The target is ATP-dependent Clp protease proteolytic subunit 2 from Borreliella burgdorferi, part of a bacterial protein-degrading machine. The site is a mostly helical surface where leucines lie among charged residues, and the binder is a 118-residue nanobody.

Target sequence: MTGKEDNDACVLHDKSLKLVLKSRSIVIAGEITKDVSRLFQEKILLLEALDFKKPIFVYIDSEGGDIDAGFAIFNMIRFVKPKVFTVGVGLVASAAALIFLAAKLENRFSLPFARYLLHQPLSGFKGVATDIEIYTNELNKVKKELNNIISKETGQKISKIEKDTDRDFWLDSSAAKKYGLVFEVVETKYQLEEFISA

Starting nanobody: QVQLQESGGGLVQAGGSLRLSCAASAAISSFILMGWYRQAPGKERAAAAAALRDGYTEAADSVKGRFTISRDNAKNTVYLQMNSLKPEDTAVYYCAAYSTSGGFKQYWGQGTQVTVSS

Folding the sequences together gives this model.
């Protein structure tokens, strides 16, 4: 047996890590997988180790994916000492919207053309009736948890969240601000920095 | 299993200099990040300076320009050069090393006292 480091996207490389640590920025793009979650956890823990006080920025352009991976990222954002800002860059959907909501309202920003999709978890399922019942119960628990988080973090009543997420509910950046998802829309890094330093 | 041993602390007059050393029992090239952290009486432990394996370094704003971290892979040692010391730099200074091989792991030294008199 010999443990070998794989040189693909599932391992941290020194050059990529240097860029993450210097900028204190983590990008979540594309599908959220268990590997994306693991790398996020390593990056954010190293960022904390490098500096306990300087903020961390999470830029999100993702359709979502594995909901457990999403919750792991959500939990880590809330767990670490540094303040974490989440910034919607392009698509912020499903598990990615959950991750976006891990920051407090005043720490949630959007670029002008980002779009937000709030919808209940969807699952394609085939199997015996007992398997369907088990998955249905678990999906309903996850749906309730997500809606409670959305309600708490946006200030919208749970009944409105349940109605809105029953079907695909798209928000552009200005609508997301009005809904309570986004604190402010910023066009440039300078504008973001002005809000953070105020 | 990894042991970190700090040395070089002591009493120094304000404006003076000290160099702290942290000797590791394992090759320091195996750690993705090493750093110096300090804890003043009644305060939380805070980062002072840190270095990536590739040479990138960072220092806390309160010591930037005065403290410099460096790594010597051949000697398995990380240094903290502390210049223009101030009484508020008085603290116990700890060396730490971080690895992600086989999961996230951190290792701490025992600490060395630095006292800066006015």
């Amino acid at each position: 047996m010999t443990g070998k480091e794989d040189n693909d996207a599932c391992v941290l490389h020194d050059k990529s890590l240097k860029l993450v640590l210097k900028s204190r920025s983590i990008v979540i793009a594309g599908e959220i997988t268990k590997d994306v979650s693991r790398l996020f956890q390593e990056k954010i823990l190293l960022l904390e180790a490098l500096d306990f006080k300087k903020p961390i920025f999470v830029y999100i352009d993702s359709e979502g994916g594995d909901i457990d991976a999403g919750f792991a990222i959500f939990n880590m954002i809330r767990f670490v000492k540094p303040k974490v800002f989440t910034v919607g860059v392009g698509l912020v959907a499903s598990a990615a919207a959950l991750i976006f909501l891990a920051a407090k309202l005043e720490n949630r920003f959007s670029l002008p053309f980002a779009r937000y999709l709030l919808h209940q978890p969807l699952s394609g399922f085939k199997g015996v009736a007992t398997d369907i019942e088990i998955y249905t119960n678990e999906l309903n628990k996850v749906k309730k948890e997500l809606n409670n988080i959305i309600s708490k973090e946006t200030g919208q009543k749970i009944s409105k969240i349940e109605k809105d997420t029953d079907r695909d509910f798209w928000l552009d950046s200005s609508a997301a601000k009005k809904y309570g998802l986004v604190f402010e829309v910023v066009e440039t890094k300078y504008q973001l920095e002005e809000f953070i330093s105020a | 299993q990894v042991q970190l041993q700090e040395s070089g602390g002591g009493l120094v007059q304000a404006g003076g200099s000290l160099r702290l050393s942290c000797a590791a029992s394992a090759a320091i090239s195996s750690f993705i990040l090493m750093g110096w952290y300090r804890q003043a009486p009644g305060k939380e432990r805070a980062a002072a300076a840190a270095a990536l394996r590739d040479g990138y370094t960072e220092a806390a704003d309160s010591v930037k320009g005065r403290f410099t971290i460096s790594r010597d892979n051949a000697k398995n040692t990380v240094y903290l050069q502390m210049n223009s010391l101030k009484p508020e730099d008085t603290a116990v200074y700890y060396c730490a090393a971080y690895s992600t091989s086989g999961g996230f792991k951190q290792y701490w030294g025992q600490g060395t006292q630095v006292t800066v008199s006015s």

The structures are computed rather than measured, so every effect on binding is a prediction too. All changes are in the binder, and numbering runs sequentially along each chain, without an antibody scheme.

## Mutant 1: Tyr98

Tyr98, in the CDR3 loop, rests against target Ala49. What does phenylalanine in place of Tyr98 do to the strength of the complex?

Result: It is predicted to strengthen it, and this mutant becomes the current lead. Phe98 keeps the Ala49 contact and adds target Leu46. Without its hydroxyl, the ring probably suits this nonpolar patch better.

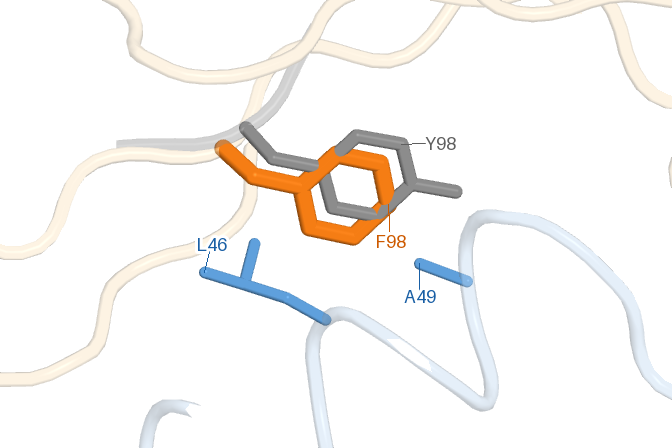
Phenylalanine (orange) in place of Tyr98 (gray), with target Leu46 and Ala49 (blue). Each close-up shows one of several predicted models, with close polar atoms joined by dashes; the discussion ignores those that don't recur across predictions.

## Mutant 2: Leu52 and Phe98

Leu52, in CDR2, touches target Lys18 and Leu21, while Phe98 meets target Leu46 and Ala49. True or false: tyrosine in place of Leu52, with leucine in place of Phe98, changes binding very little.

Result: False; predicted binding deteriorates sharply. The nanobody docks elsewhere, with Tyr52 hydrogen-bonding to the backbone of target Phe125, Gly127 and Ala129, and Leu98 against target Thr136. Either change could have spoiled the original fit.

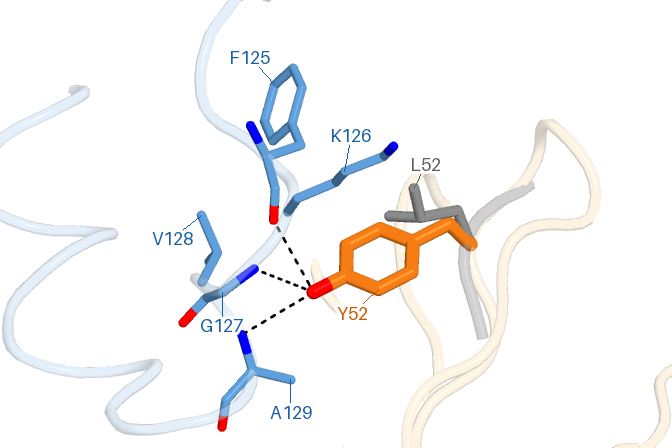
Tyrosine in place of Leu52 near target Phe125 to Ala129, with the old binder laid onto the new pose.

## Mutant 3: Leu52 and Phe98

The same pair covers target Lys18, Leu21, Leu46 and Ala49. Is a mutant with asparagine in place of Leu52 and tryptophan in place of Phe98 likely to gain or lose affinity?

Result: It is expected to lose a great deal. No reliable docking emerges, so lost nonpolar contact at 52 and crowding at 98 are only guesses.

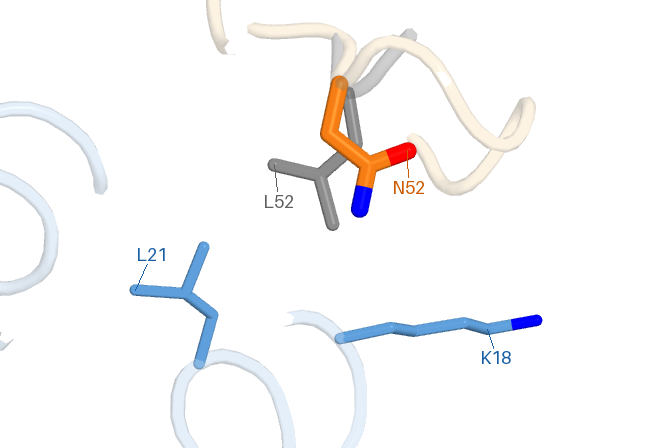
Asparagine in place of Leu52, overlaid on the earlier pose beside target Lys18 and Leu21.

## Mutant 4: Leu52 and Glu58

Leu52 lies against target Lys18 and Leu21; Glu58 touches target Leu50 and forms a salt bridge with target Lys54. Is isoleucine in place of Leu52, with phenylalanine in place of Glu58, neutral for binding?

Result: No, it is predicted to be highly beneficial, and both changes join Phe98 in the current lead. Ile52 contacts target Leu17 and Lys18, while Phe58 spans target Leu21, Lys22 and Leu50. The binder's framework also gains contacts with target Leu50 and Phe52. Broader nonpolar packing plausibly outweighs the lost salt bridge, though neither change can be credited alone.

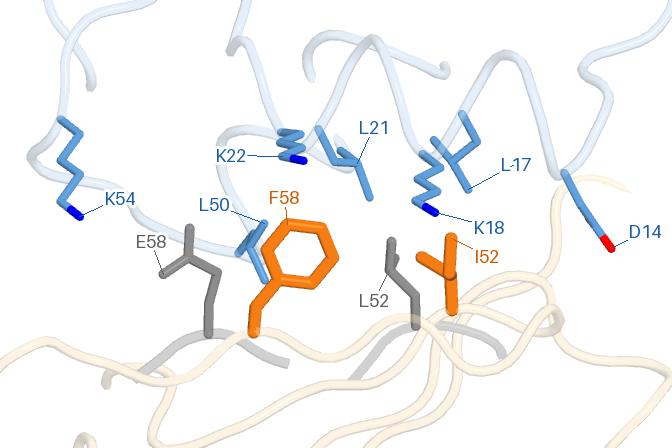
Isoleucine in place of Leu52 and phenylalanine in place of Glu58, with target Leu17, Lys18, Leu21, Lys22 and Leu50.

## Mutant 5: Ile52 and Asp54

Ile52 sits against target Leu17 and Lys18, while Asp54 only grazes target Asp14 and Lys18. Does threonine in place of Ile52, with isoleucine in place of Asp54, favor or disfavor binding?

Result: It disfavors binding in the model. Ile54 reaches target Asp14 and Lys15, but Thr52 merely brushes target Leu21. The packing lost at 52 may matter more than that gained at 54.

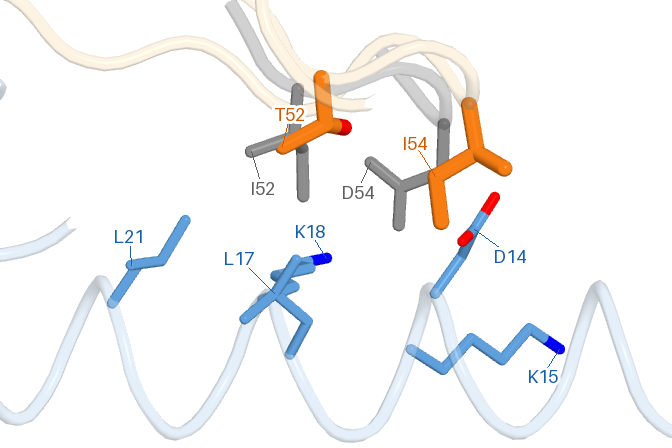
Threonine in place of Ile52 and isoleucine in place of Asp54, with target Asp14, Lys15, Leu17, Lys18 and Leu21.

## Mutant 6: Leu33

Leu33, in CDR1, contacts target Leu46. What does arginine in place of Leu33 do to the strength of the complex?

Result: It is predicted to weaken it greatly. The nanobody cannot be placed with confidence, perhaps because a long, charged side chain fits poorly among leucines.

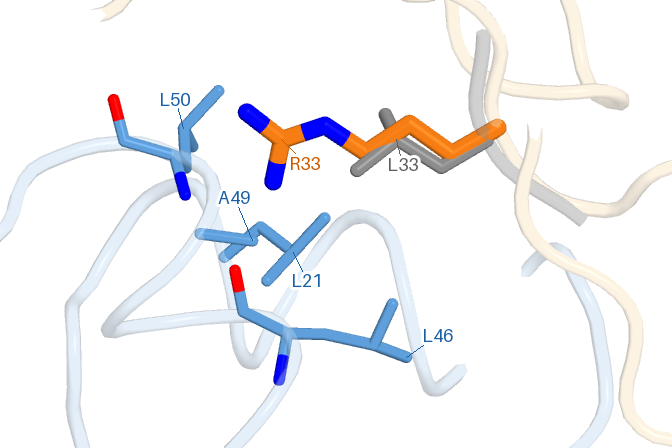
Arginine in place of Leu33, overlaid on the earlier pose near target Leu21, Leu46, Ala49 and Leu50.

## Mutant 7: Asp54 and Tyr56

Asp54 skims target Asp14 and Lys18, and Tyr56 lies along target Lys18 and Lys22. True or false: lysine in place of Asp54, with glutamine in place of Tyr56, changes binding very little.

Result: False; computed binding deteriorates badly, with no dependable docking. Repulsion from the target's lysines and loss of the ring could both contribute.

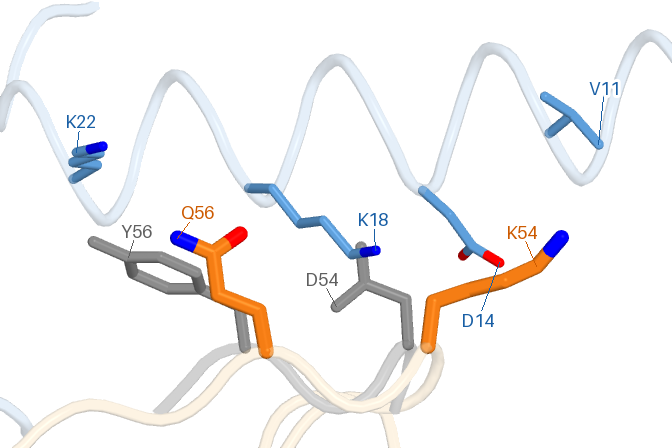
Lysine in place of Asp54 and glutamine in place of Tyr56, with target Asp14, Lys18 and Lys22.

## Mutant 8: Thr100

Thr100, in CDR3, leans on target Glu42. Is histidine in place of Thr100 likely to raise or lower affinity?

Result: Predicted affinity falls steeply. His100 hydrogen-bonds to target Arg38 and Glu42, while binder Ile32 loses touch with target Leu12. These contacts do not explain so large a drop.

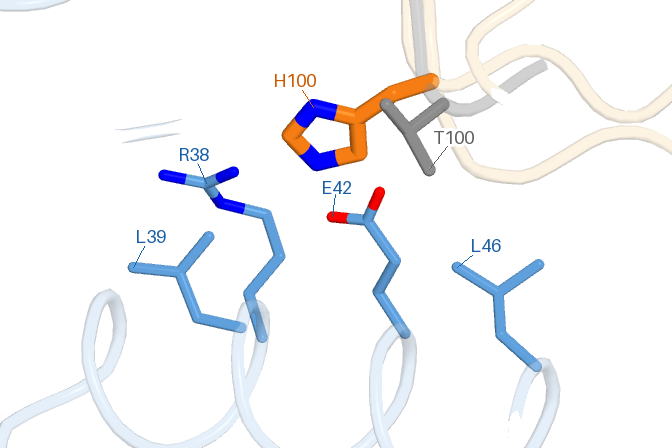
Histidine in place of Thr100, with target Arg38, Leu39, Glu42 and Leu46.

## Mutant 9: Arg53 and Asp54

Arg53 forms a salt bridge with target Asp14, which Asp54 only brushes. Is phenylalanine in place of Arg53, with alanine in place of Asp54, neutral for binding?

Result: No, it is predicted to be very detrimental. The nanobody docks differently, with Phe53 on target Lys18 and Leu21 and Ala54 making no consistent contact. The charged pair may help orient the loop.

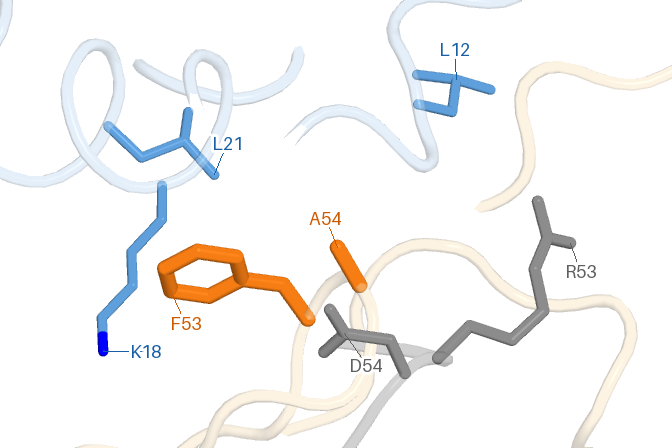
Phenylalanine in place of Arg53 and alanine in place of Asp54 near target Leu12, Lys18 and Leu21, with the old binder laid onto the new pose.

## Mutant 10: Phe98 and Phe104

Phe98 covers target Leu46 and Ala49, and Phe104 covers target Leu45 and Leu46. Does methionine in place of Phe98, with tyrosine in place of Phe104, favor or disfavor binding?

Result: It strongly disfavors predicted binding. Met98 keeps target Ala49 and Tyr104 keeps target Leu45, but both lose Leu46, and CDR2 sheds some packing too. Looser coverage of target Leu46 is a likely cause.

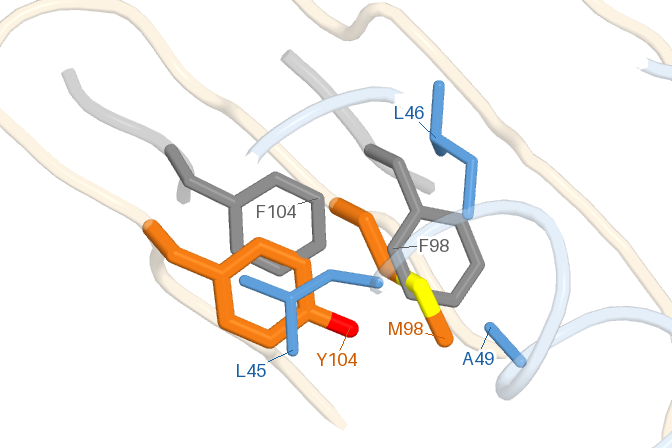
Methionine in place of Phe98 and tyrosine in place of Phe104, with target Leu45, Leu46 and Ala49.

## Mutant 11: Tyr56

Tyr56 rests on target Lys18 and Lys22. What does aspartate in place of Tyr56 do to the strength of the complex?

Result: It weakens the modeled complex. Asp56 forms a salt bridge with target Lys22, but packing against both lysines goes, along with some leucine contacts elsewhere. A ring along the lysines' hydrocarbon stems seems worth more than an opposite charge.

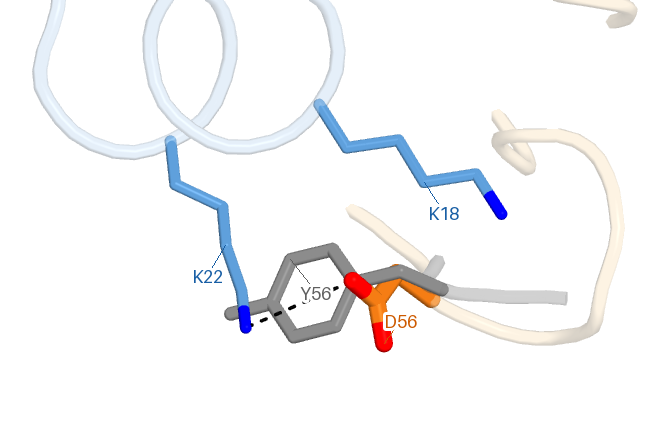
Aspartate in place of Tyr56, with target Lys18 and Lys22.

## Mutant 12: Ile32

Ile32, in CDR1, touches target Leu12, Leu17 and Leu46. True or false: compared with the current lead, threonine in place of Ile32 changes binding very little.

Result: True, by prediction, and the lead keeps Ile32. Thr32 makes only glancing contact with target Leu17 and Leu46, suggesting that close packing here is dispensable.

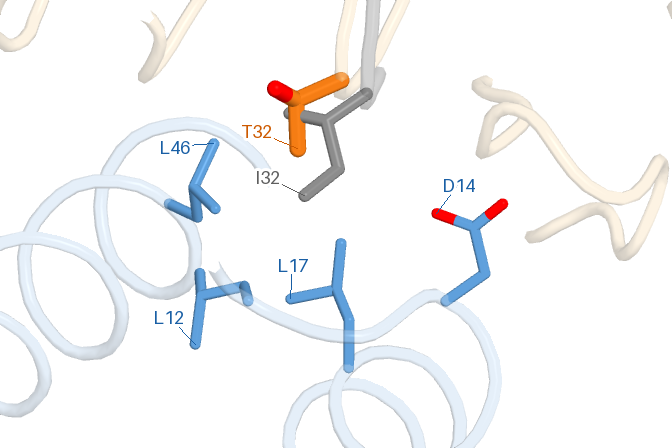
Threonine in place of Ile32, with target Leu12, Asp14, Leu17 and Leu46.

## Mutant 13: Ala50 and Arg53

Binder Ala50 just reaches target Leu50, and Arg53 pairs with target Asp14. Is a mutant with serine in place of Ala50 and tyrosine in place of Arg53 likely to gain or lose affinity?

Result: Likely neither; predicted affinity holds, and the lead is unchanged. Ser50 keeps the light contact, Tyr53 settles on target Leu17, and binder Asp54 gains a salt bridge with target Lys18. These gains may offset the lost arginine pairing.

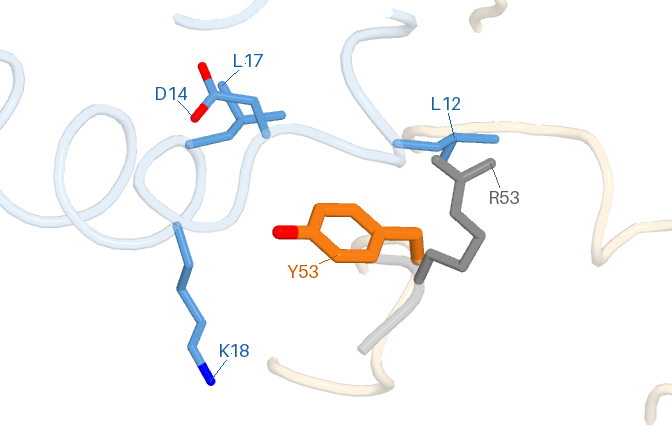
Tyrosine in place of Arg53, with target Leu12, Asp14, Leu17 and Lys18.

## Mutant 14: Ala50 and Tyr56

Binder Ala50 grazes target Leu50, while Tyr56 spans target Lys18 and Lys22. Is valine in place of both Ala50 and Tyr56 neutral for binding?

Result: No, the predicted harm is large. Val50 adds no packing, Val56 holds only target Lys18, and binder Ala47 loses target Leu50. The missing ring probably matters, though bulk at 50 may contribute.

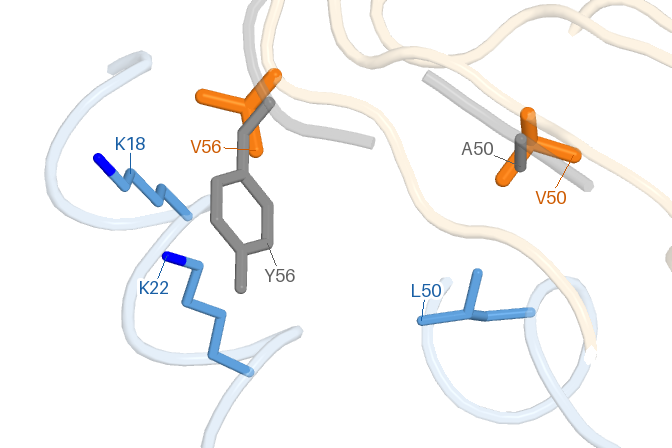
Valine in place of both Ala50 and Tyr56, with target Lys18, Lys22 and Leu50.

## Mutant 15: Leu33

Leu33 sits against target Leu46. Does aspartate in place of Leu33 favor or disfavor binding?

Result: It heavily disfavors computed binding, and no trustworthy complex appears. With arginine also faring poorly, this nonpolar setting seems to reject either charge.

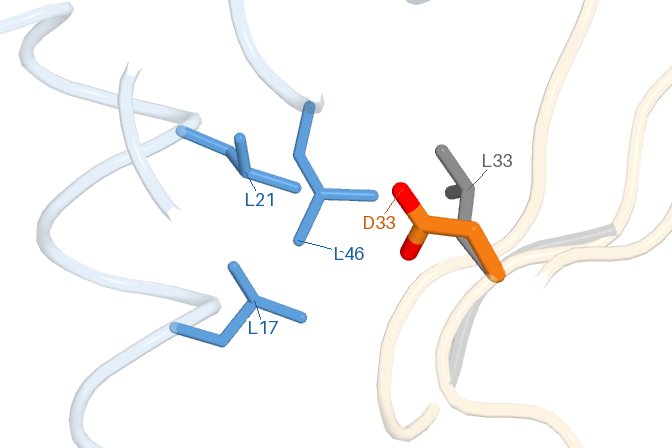
Aspartate in place of Leu33, overlaid on the earlier pose near target Leu17, Leu21 and Leu46.

## Mutant 16: Ala50

Binder Ala50 makes scant contact with target Leu50. What does leucine in place of Ala50 do to the strength of the complex?

Result: It is predicted to weaken it. The new leucine does meet target Leu50, but binder Ala47, Ile52 and Asp61 lose their contacts with target Leu50, Leu17 and Lys54, respectively. The larger side chain may wedge the surfaces apart.

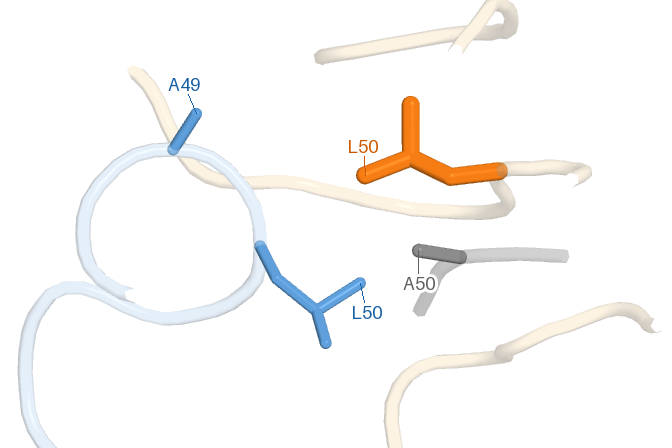
Leucine in place of binder Ala50, with target Ala49 and Leu50.

## What this target wants

The best design is mutant 4, predicted to bind far better than the start. It carries isoleucine in place of Leu52 and phenylalanine in place of both Glu58 and Tyr98.

Final nanobody: QVQLQESGGGLVQAGGSLRLSCAASAAISSFILMGWYRQAPGKERAAAAAAIRDGYTFAADSVKGRFTISRDNAKNTVYLQMNSLKPEDTAVYYCAAFSTSGGFKQYWGQGTQVTVSS

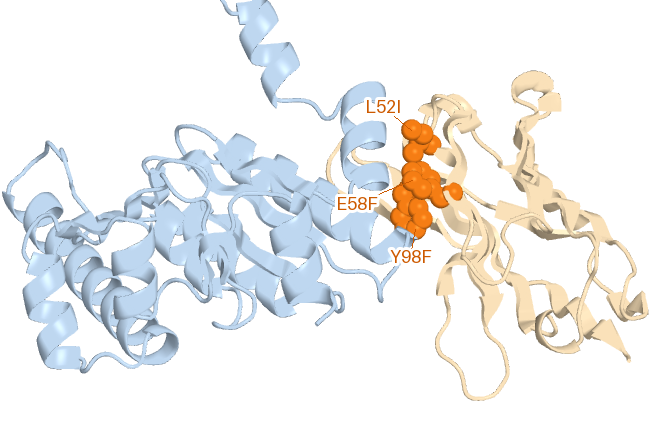
The final complex, with the target pale blue, the binder pale orange and the changed side chains as orange spheres.

The predictions favor nonpolar coverage of the target's helical leucines. Binder Leu33, Phe98 and Phe104 converge on target Leu46, while Ile52 meets target Leu17 and Phe58 bridges target Leu21 and Leu50. They also favor an aromatic ring at binder position 56 along the target's lysines, a small residue at 50, and threonine over histidine at 100. Around this core, binder Glu44, Arg53 and Asp61 form salt bridges with target Lys81, Asp14 and Lys54. There is some freedom: the binder tolerates threonine at 32, and tyrosine at 53 alongside serine at 50.

The predictions argue against charge at binder position 33, bulk at 50 and losing the ring at 56. Replacing Phe98 or Phe104, or making 52 polar, also looks costly, although that evidence comes only from paired changes. A new hydrogen bond or salt bridge is no guarantee of better predicted binding here, especially when it costs nonpolar packing.